# Designing a minibinder against a PadR family regulator

The target is a transcription regulator PadR N-terminal domain-containing protein, possibly a single domain of it.

Target sequence: MDDLTEMLKGTLEGCVLEIIGSEEIYGYAITRRLNELGFVDVIEGTVYTILLRLEKNGLVQVTKRPSEVGPPRKFYALNDAGRAELATFWAKWEYISSRINKLREGGE

Starting minibinder, 85 residues: GDDDDDLDDLLDDDDDELFADFFDMLINQGLTNTTSAAVIRAVRRYARRILLYLGNPDPTDAQINAFTNFLLRRYRRYLRRRRRQ

The predicted pose of the binder on its target:
């Protein structure tokens, strides 16, 4: 049983928000960046599902751009609500991670 | 098991509704036997199209199959929920 799954729940969405927040980007590039960071089991289907949820929840703007060989490509960017959600993610992450690190460092 | 089963736990069970338009199209065409070649081909074709939408310039069979299996698992769950309603 891969216990990493429970630690990743909710966190992967924050990672996707961070990647989108740095530039307008398409889903394949998001997936590649996650794989390069070491999330090698994340597939495009997982990222696409997160992107659909972000769109449904009004956190991203989506534009379609022409492609020479297939359907138009979807590009994603954060809107103001998405940027607020990203800020909330980092605040929660920094709080939790700083507390855990203090325990590891002996609590001085 | 398939390794992407572990990654399905990263997603909310309600996320299956995000694919409802496609799944309802399959149901309306009578494509509800998720082990049939016809259903698998339809889901695989949809998966490939989405990979192209996501900007993958040349999806490999492995990528298409992984997303196909991901979608089939969600479709099975979607069908079970509709039958319980």
């Amino acid at each position: 049983m891969d216990d990493l799954t429970e630690m990743l729940k909710g966190t992967l969405e924050g990672c996707v928000l961070e990647i989108i927040g740095s530039e307008e980007i398409y889903g394949y590039a998001i997936t590649r960046r996650l794989n390069e960071l070491g999330f090698v089991d994340v597939i495009e289907g997982t990222v696409y599902t997160i992107l659909l949820r972000l769109e449904k929840n009004g956190l991203v703007q989506v534009t379609k751009r022409p492609s020479e060989v297939g359907p138009p490509r979807k590009f994603y960017a954060l809107n103001d609500a998405g940027r607020a959600e990203l800020a909330t993610f980092w605040a929660k992450w920094e709080y939790i991670s700083s507390r855990i690190n203090k325990l590891r460092e002996g609590g001085e | 098991g398939d390794d992407d089963d572990d990654l399905d736990d990263l997603l909310d069970d309600d996320d299956d509704e995000l694919f409802a338009d496609f799944f309802d199209m399959l149901i309306n065409q009578g494509l509800t036997n998720t082990t049939s070649a016809a259903v698998i081909r339809a889901v695989r074709r949809y998966a490939r199209r989405i990979l192209l939408y996501l900007g993958n310039p040349d999806p490999t069979d492995a990528q298409i199959n992984a997303f196909t299996n991901f979608l089939l698992r969600r479709y099975r769950r979607y069908l079970r929920r509709r039958r319980r309603q």

The site comprises the target's helix from Glu44 to Lys56, a patch around Gly27 and Tyr28, a loop and strand from Gly70 to Lys74, and residues near the N-terminus. Nothing here is measured in a lab: structures and outcomes alike are computed.

Every mutation is in the binder. Each variant is built on and compared with the reference, the best design so far.

## Binder helices 1, 3 and 4

Problem: Determine whether predicted binding rises after Arg49Tyr.

Solution: No, it stays flat. The helix 3 arginine has no consistent partner. Tyrosine rests against target Pro71, a common pairing for aromatic rings, but the added contact brings no clear benefit.

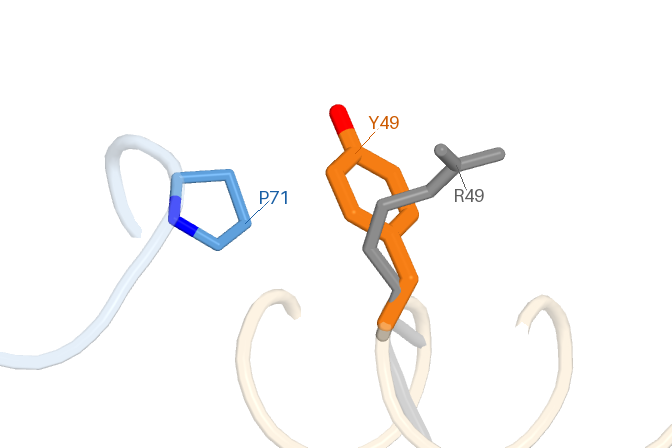
Arg49Tyr, with the old side chain gray, the new one orange and target Pro71 blue. Here and below, any dashes link polar atoms that lie close in one sampled model; some don't hold up in repeat predictions, and the text doesn't count them.

Problem: Would Phe67Arg be expected to mature affinity?

Solution: No, predicted affinity erodes sharply. The helix 4 phenylalanine covers target Gly45, whereas arginine cannot be placed reliably. Glycine leaves the backbone exposed, which probably suits a flat, nonpolar ring.

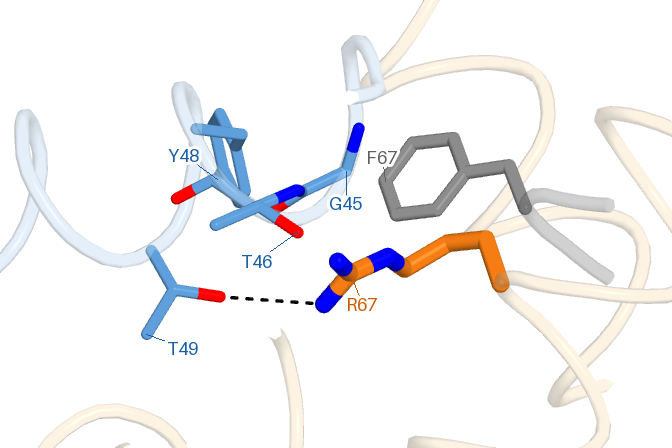
Phe67Arg with target Gly45, Thr46, Tyr48 and Thr49.

Problem: Should I prioritize Leu7Phe when choosing which binders to make?

Solution: There is no particular reason to; modelled binding is unchanged. In helix 1, leucine touches target Asp41 and Val42, while the larger ring keeps only Asp41.

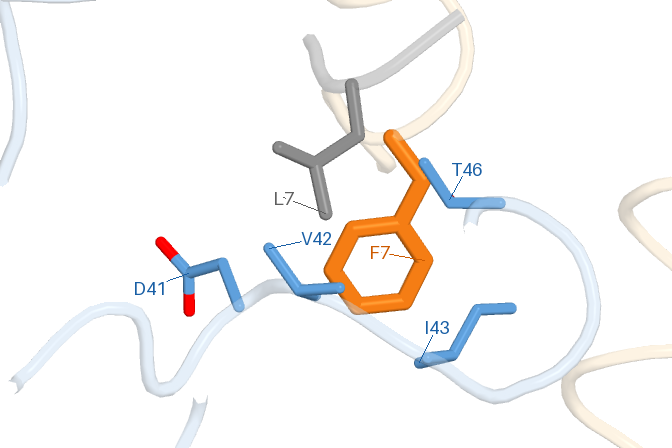
Leu7Phe with target Asp41 and Val42.

Problem: Determine whether computed binding rises after Leu54His.

Solution: No, it holds level. Both residues, at the end of helix 3, form backbone hydrogen bonds with target Gly27 and Tyr28 and lie against Gly27 and Tyr48. Histidine adds a hydrogen bond to the Gly27 backbone and packing with Tyr28, Glu44 and Val47. The cost of burying a polar ring may cancel these gains.

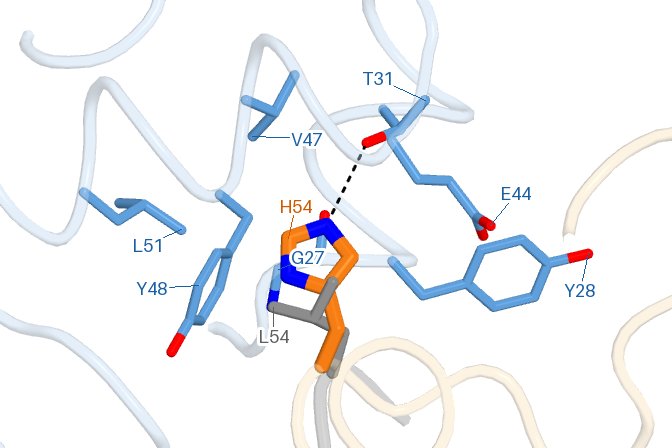
Leu54His with target Gly27, Tyr28, Glu44, Val47 and Tyr48.

Problem: Would Ile50Tyr count as affinity-maturing in the predictions?

Solution: No, it erodes predicted affinity. Either side chain meets target Tyr48 from helix 3, so the contacts leave the loss unexplained. The ring may be too bulky.

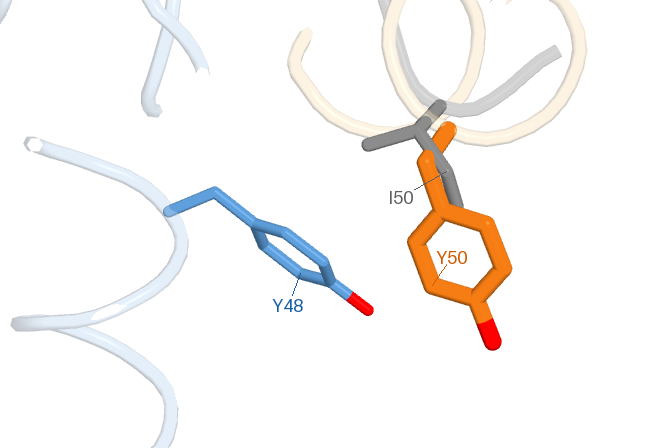
Ile50Tyr with target Tyr48.

Problem: Should I give Gln63Thr priority?

Solution: Not especially; expected binding is about the same. The helix 4 glutamine only grazes target Tyr28 and Glu44, and the shorter threonine still brushes Glu44.

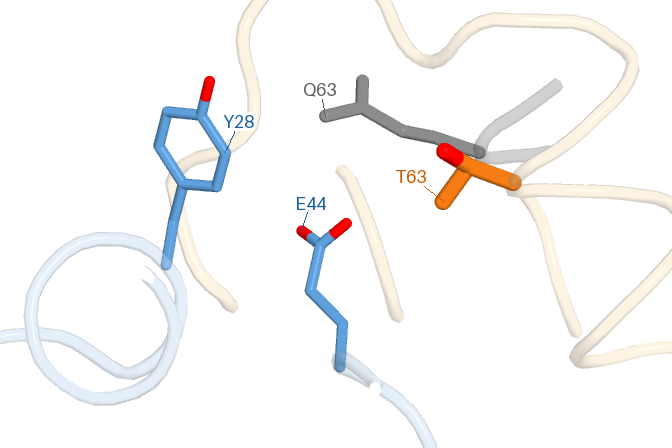
Gln63Thr with target Tyr28 and Glu44.

Problem: Determine whether Leu54Arg raises modelled binding.

Solution: No, it falls. Leucine's backbone bonds and packing against target Gly27 and Tyr48 give way to an uncertain arrangement. A long, charged side chain seems to fit poorly, even with target Glu44 nearby.

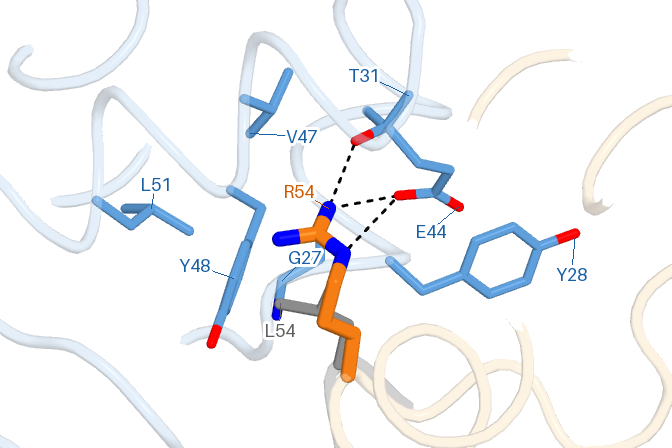
Leu54Arg with target Gly27, Tyr28, Glu44, Val47 and Tyr48.

Problem: Is Ala66Phe predicted to be an affinity-maturing change?

Solution: No, computed affinity declines. The helix 4 alanine scarcely reaches target Ile43. Phenylalanine packs against it, and binder Leu54 gains contact with target Glu44, so lost contacts do not explain the decline.

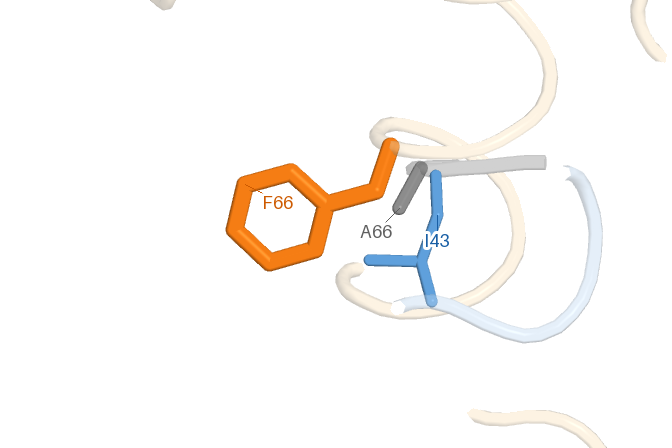
Ala66Phe with target Ile43.

## The binder's loops

Problem: Should I prioritize a binder carrying Leu11Glu?

Solution: There is no particular reason to; predicted binding is unchanged. The loop leucine sits against target Thr46, Thr49 and Ile50, while glutamate finds no lasting partner. That packing apparently contributes little.

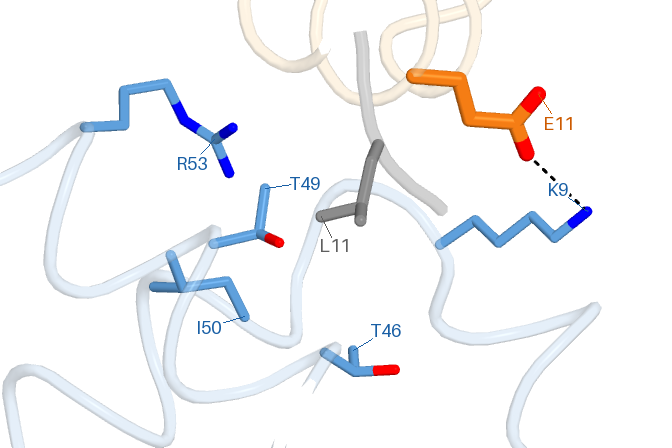
Leu11Glu with target Thr46, Thr49 and Ile50.

Problem: Determine whether expected binding rises after Gly55Asp.

Solution: No, it falls. Glycine skims target Tyr26, Tyr28 and Arg73; aspartate packs against Tyr26 and forms a salt bridge with Arg73. However, backbone hydrogen bonds from binder Tyr53 to target Lys74 and binder Leu54 to target Gly27 disappear, and binder Pro57 leaves target Tyr28. Glycine's flexibility probably permits the turn that aligns these neighbours.

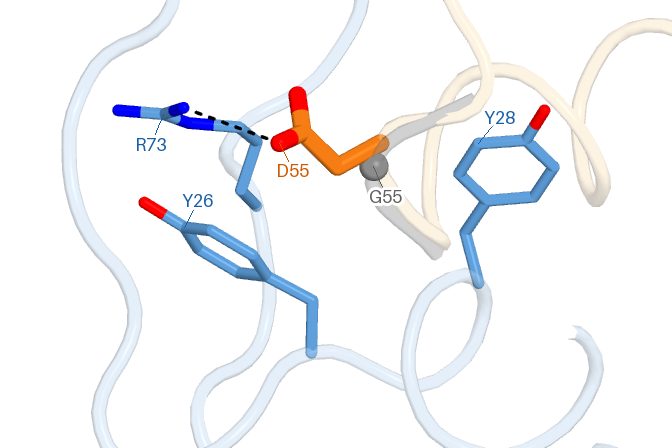
Gly55Asp with target Tyr26, Tyr28 and Arg73.

Problem: Would Leu11Gln mature modelled affinity?

Solution: No, it stays flat. Like glutamate, neutral glutamine gives up the packing with target Thr46, Thr49 and Ile50, again suggesting a tolerant position.

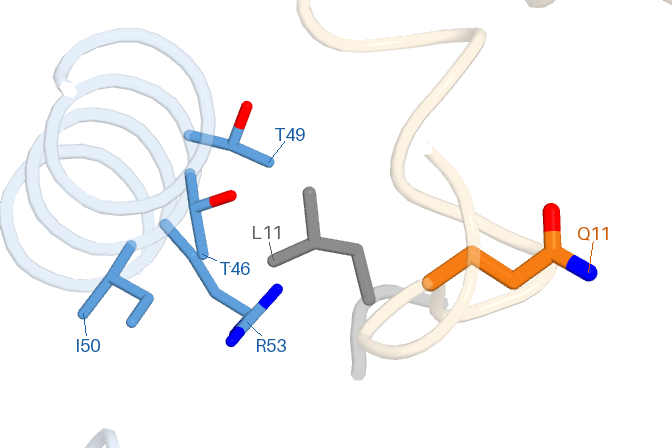
Leu11Gln with target Thr46, Thr49 and Ile50.

## Along the target helix from Glu44 to Lys56

Problem: Determine whether predicted binding rises after Leu54Met.

Solution: Yes, it rises, and this variant replaces the starting design as the reference. Methionine keeps leucine's backbone bonds and packing while reaching target Glu44 and Val47. Histidine reaches them too, so the advantage probably lies in filling the space with a flexible, nonpolar chain.

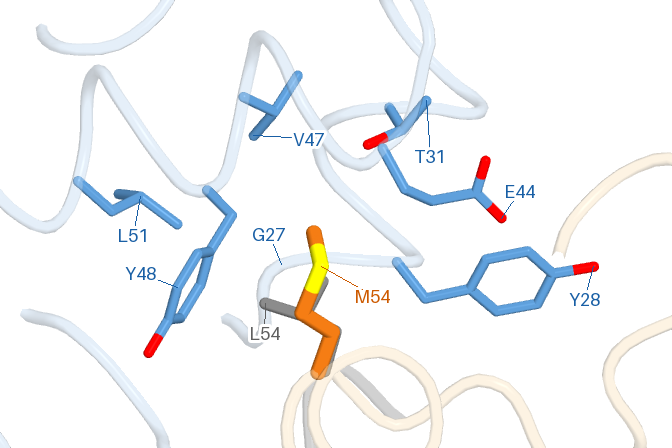
Leu54Met with target Gly27, Tyr28, Glu44, Val47 and Tyr48.

Problem: Would Gln63His be expected to mature affinity?

Solution: No, predicted affinity erodes. In the current reference, binder Gln63 hydrogen-bonds to target Glu44, which histidine hardly contacts. Losing that bond is a plausible cause; the harmless threonine mutation comes from a design without it.

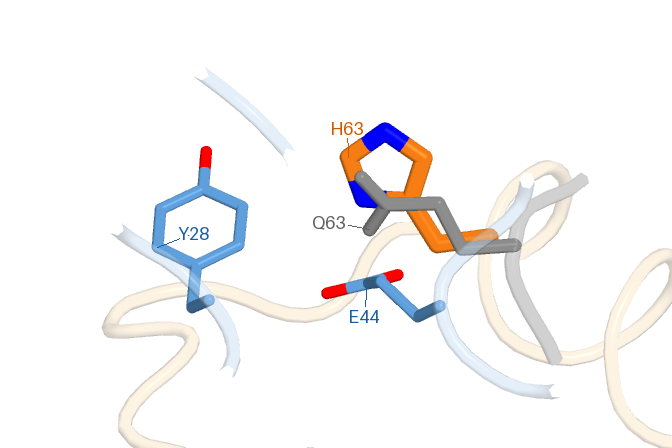
Gln63His with target Tyr28 and Glu44.

Problem: Should I prioritize Leu18Ile?

Solution: No, deprioritize it; computed binding falls. The helix 2 leucine spans target Thr49, Leu52 and Arg53, but isoleucine misses Arg53. Binder Leu10 also loses target Thr46, and binder Phe19 loses target Leu52. Branching nearer the backbone may shift the packing.

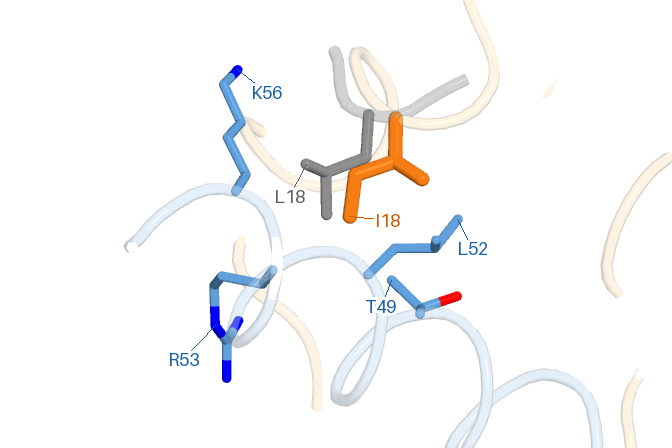
Leu18Ile with target Thr49, Leu52 and Arg53.

Problem: Determine whether modelled binding rises after Leu18Gln.

Solution: No, it falls steeply. Of leucine's partners, glutamine retains only target Leu52. Binder Phe19 separates from target Thr49 and Leu52, and binder Asn56 loses its hydrogen bond to target Glu44. A polar amide likely unsettles this hydrophobic patch.

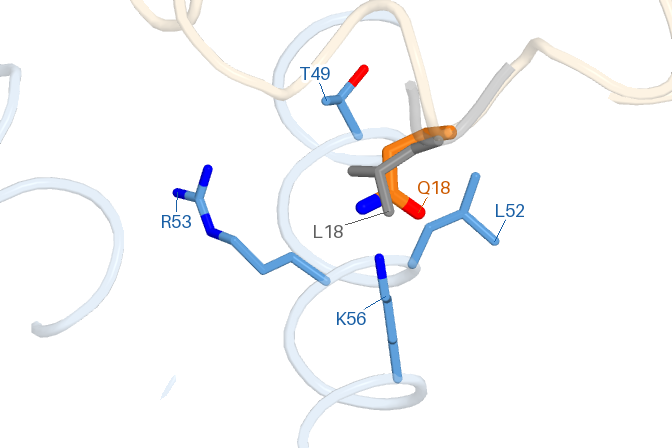
Leu18Gln with target Thr49, Leu52 and Arg53.

Problem: Would Ile50Val count as affinity-maturing?

Solution: No, predicted affinity stays flat. Valine preserves isoleucine's contact with target Tyr48. Together with the tyrosine variant, this suggests that a compact aliphatic side chain fits best.

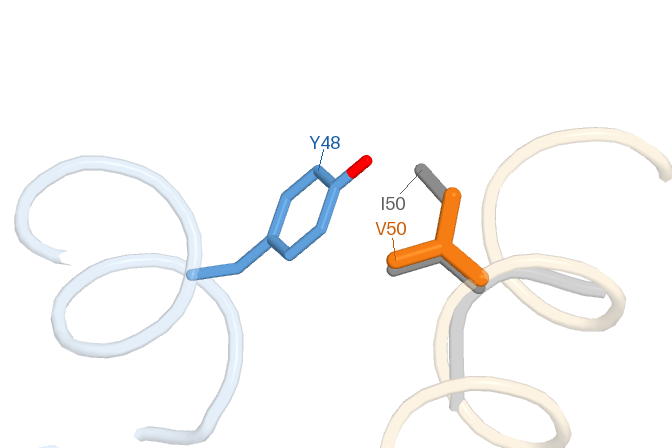
Ile50Val with target Tyr48.

Problem: Should Phe67Gln be among the first binders I make?

Solution: No, deprioritize it; expected binding falls. Glutamine trades ring packing on target Gly45 for a hydrogen bond to its backbone. As with arginine, a polar group seems a poor substitute for broad nonpolar cover.

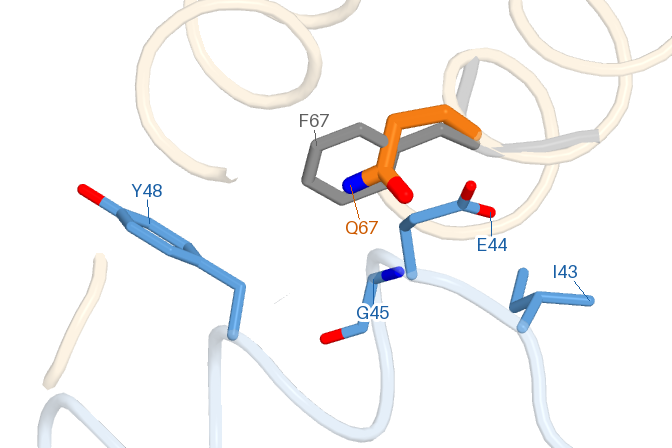
Phe67Gln with target Ile43, Glu44, Gly45 and Tyr48.

## The target's strand and N-terminal region

Problem: Determine whether computed binding rises after Tyr53Glu.

Solution: Yes, it rises, and this variant becomes the reference. The helix 3 tyrosine leans on target Pro71. Glutamate instead hydrogen-bonds to target Tyr48 and packs along Lys74, keeping the backbone bond to that lysine. Binder Arg49 picks up target Pro71, while binder Leu10 loses target Thr46. The new bond and a negative charge near lysine may explain the gain.

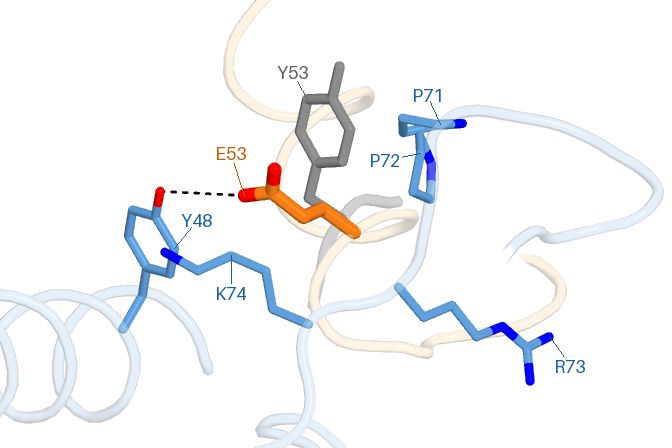
Tyr53Glu with target Tyr48, Pro71 and Lys74.

Problem: Would Asp9Gly be predicted to mature affinity?

Solution: No, modelled affinity is level, so the reference stands. Both residues only brush target Thr5 and Lys9 from helix 1. Binder Asn56 loses its hydrogen bond to target Glu44 without evident cost.

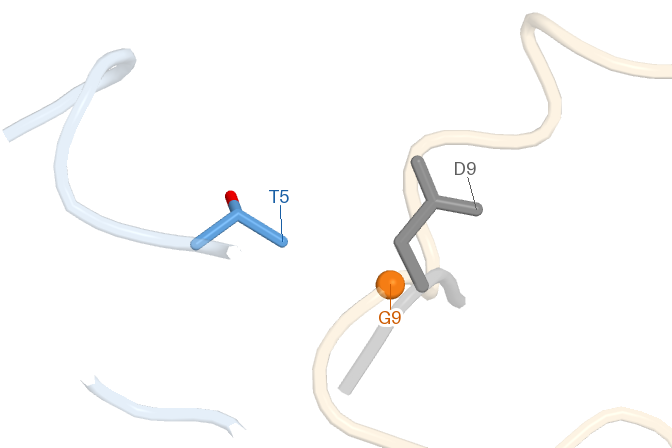
Asp9Gly with target Thr5.

## The whole interface

The best design is Tyr53Glu + Leu54Met. It is predicted to bind far better than the start, with a confidently modelled interface.

Final sequence: GDDDDDLDDLLDDDDDELFADFFDMLINQGLTNTTSAAVIRAVRRYARRILLEMGNPDPTDAQINAFTNFLLRRYRRYLRRRRRQ

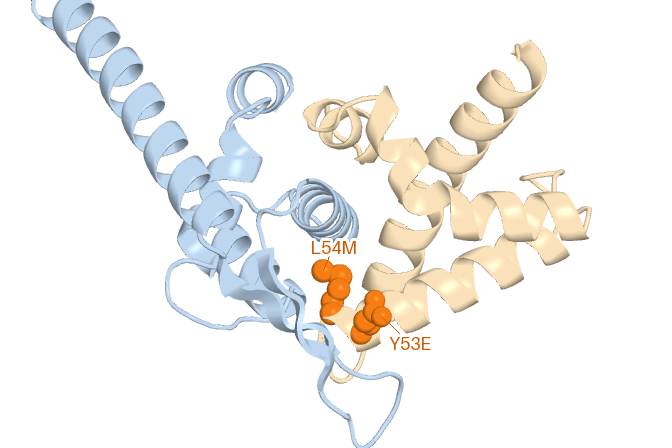
The final complex, with the target pale blue, the binder pale orange and binder Glu53 and Met54 as orange spheres.

The predictions favor an anchor at the end of binder helix 3, with backbone hydrogen bonds to target Gly27, Tyr28 and Lys74. Binder position 53 does best with glutamate, reaching target Tyr48 and Lys74. Binder position 54 prefers flexible, nonpolar methionine, followed by glycine at 55.

Along the target helix, the predictions favor binder Leu18 against target Leu52 and Arg53, isoleucine or valine at binder position 50 against target Tyr48, binder Gln63 bonding to target Glu44, and binder Phe67 over target Gly45. Binder Phe19 and Phe70 also cover this helix but are untested. Binder positions 7, 9, 11 and 49 tolerate the mutations tried.

In the binder, the predictions argue against polar side chains at 18 and 67, isoleucine at 18, large rings at 50 and 66, arginine at 54, histidine at 63, and an aspartate at 55 whose salt bridge comes at the expense of backbone hydrogen bonds.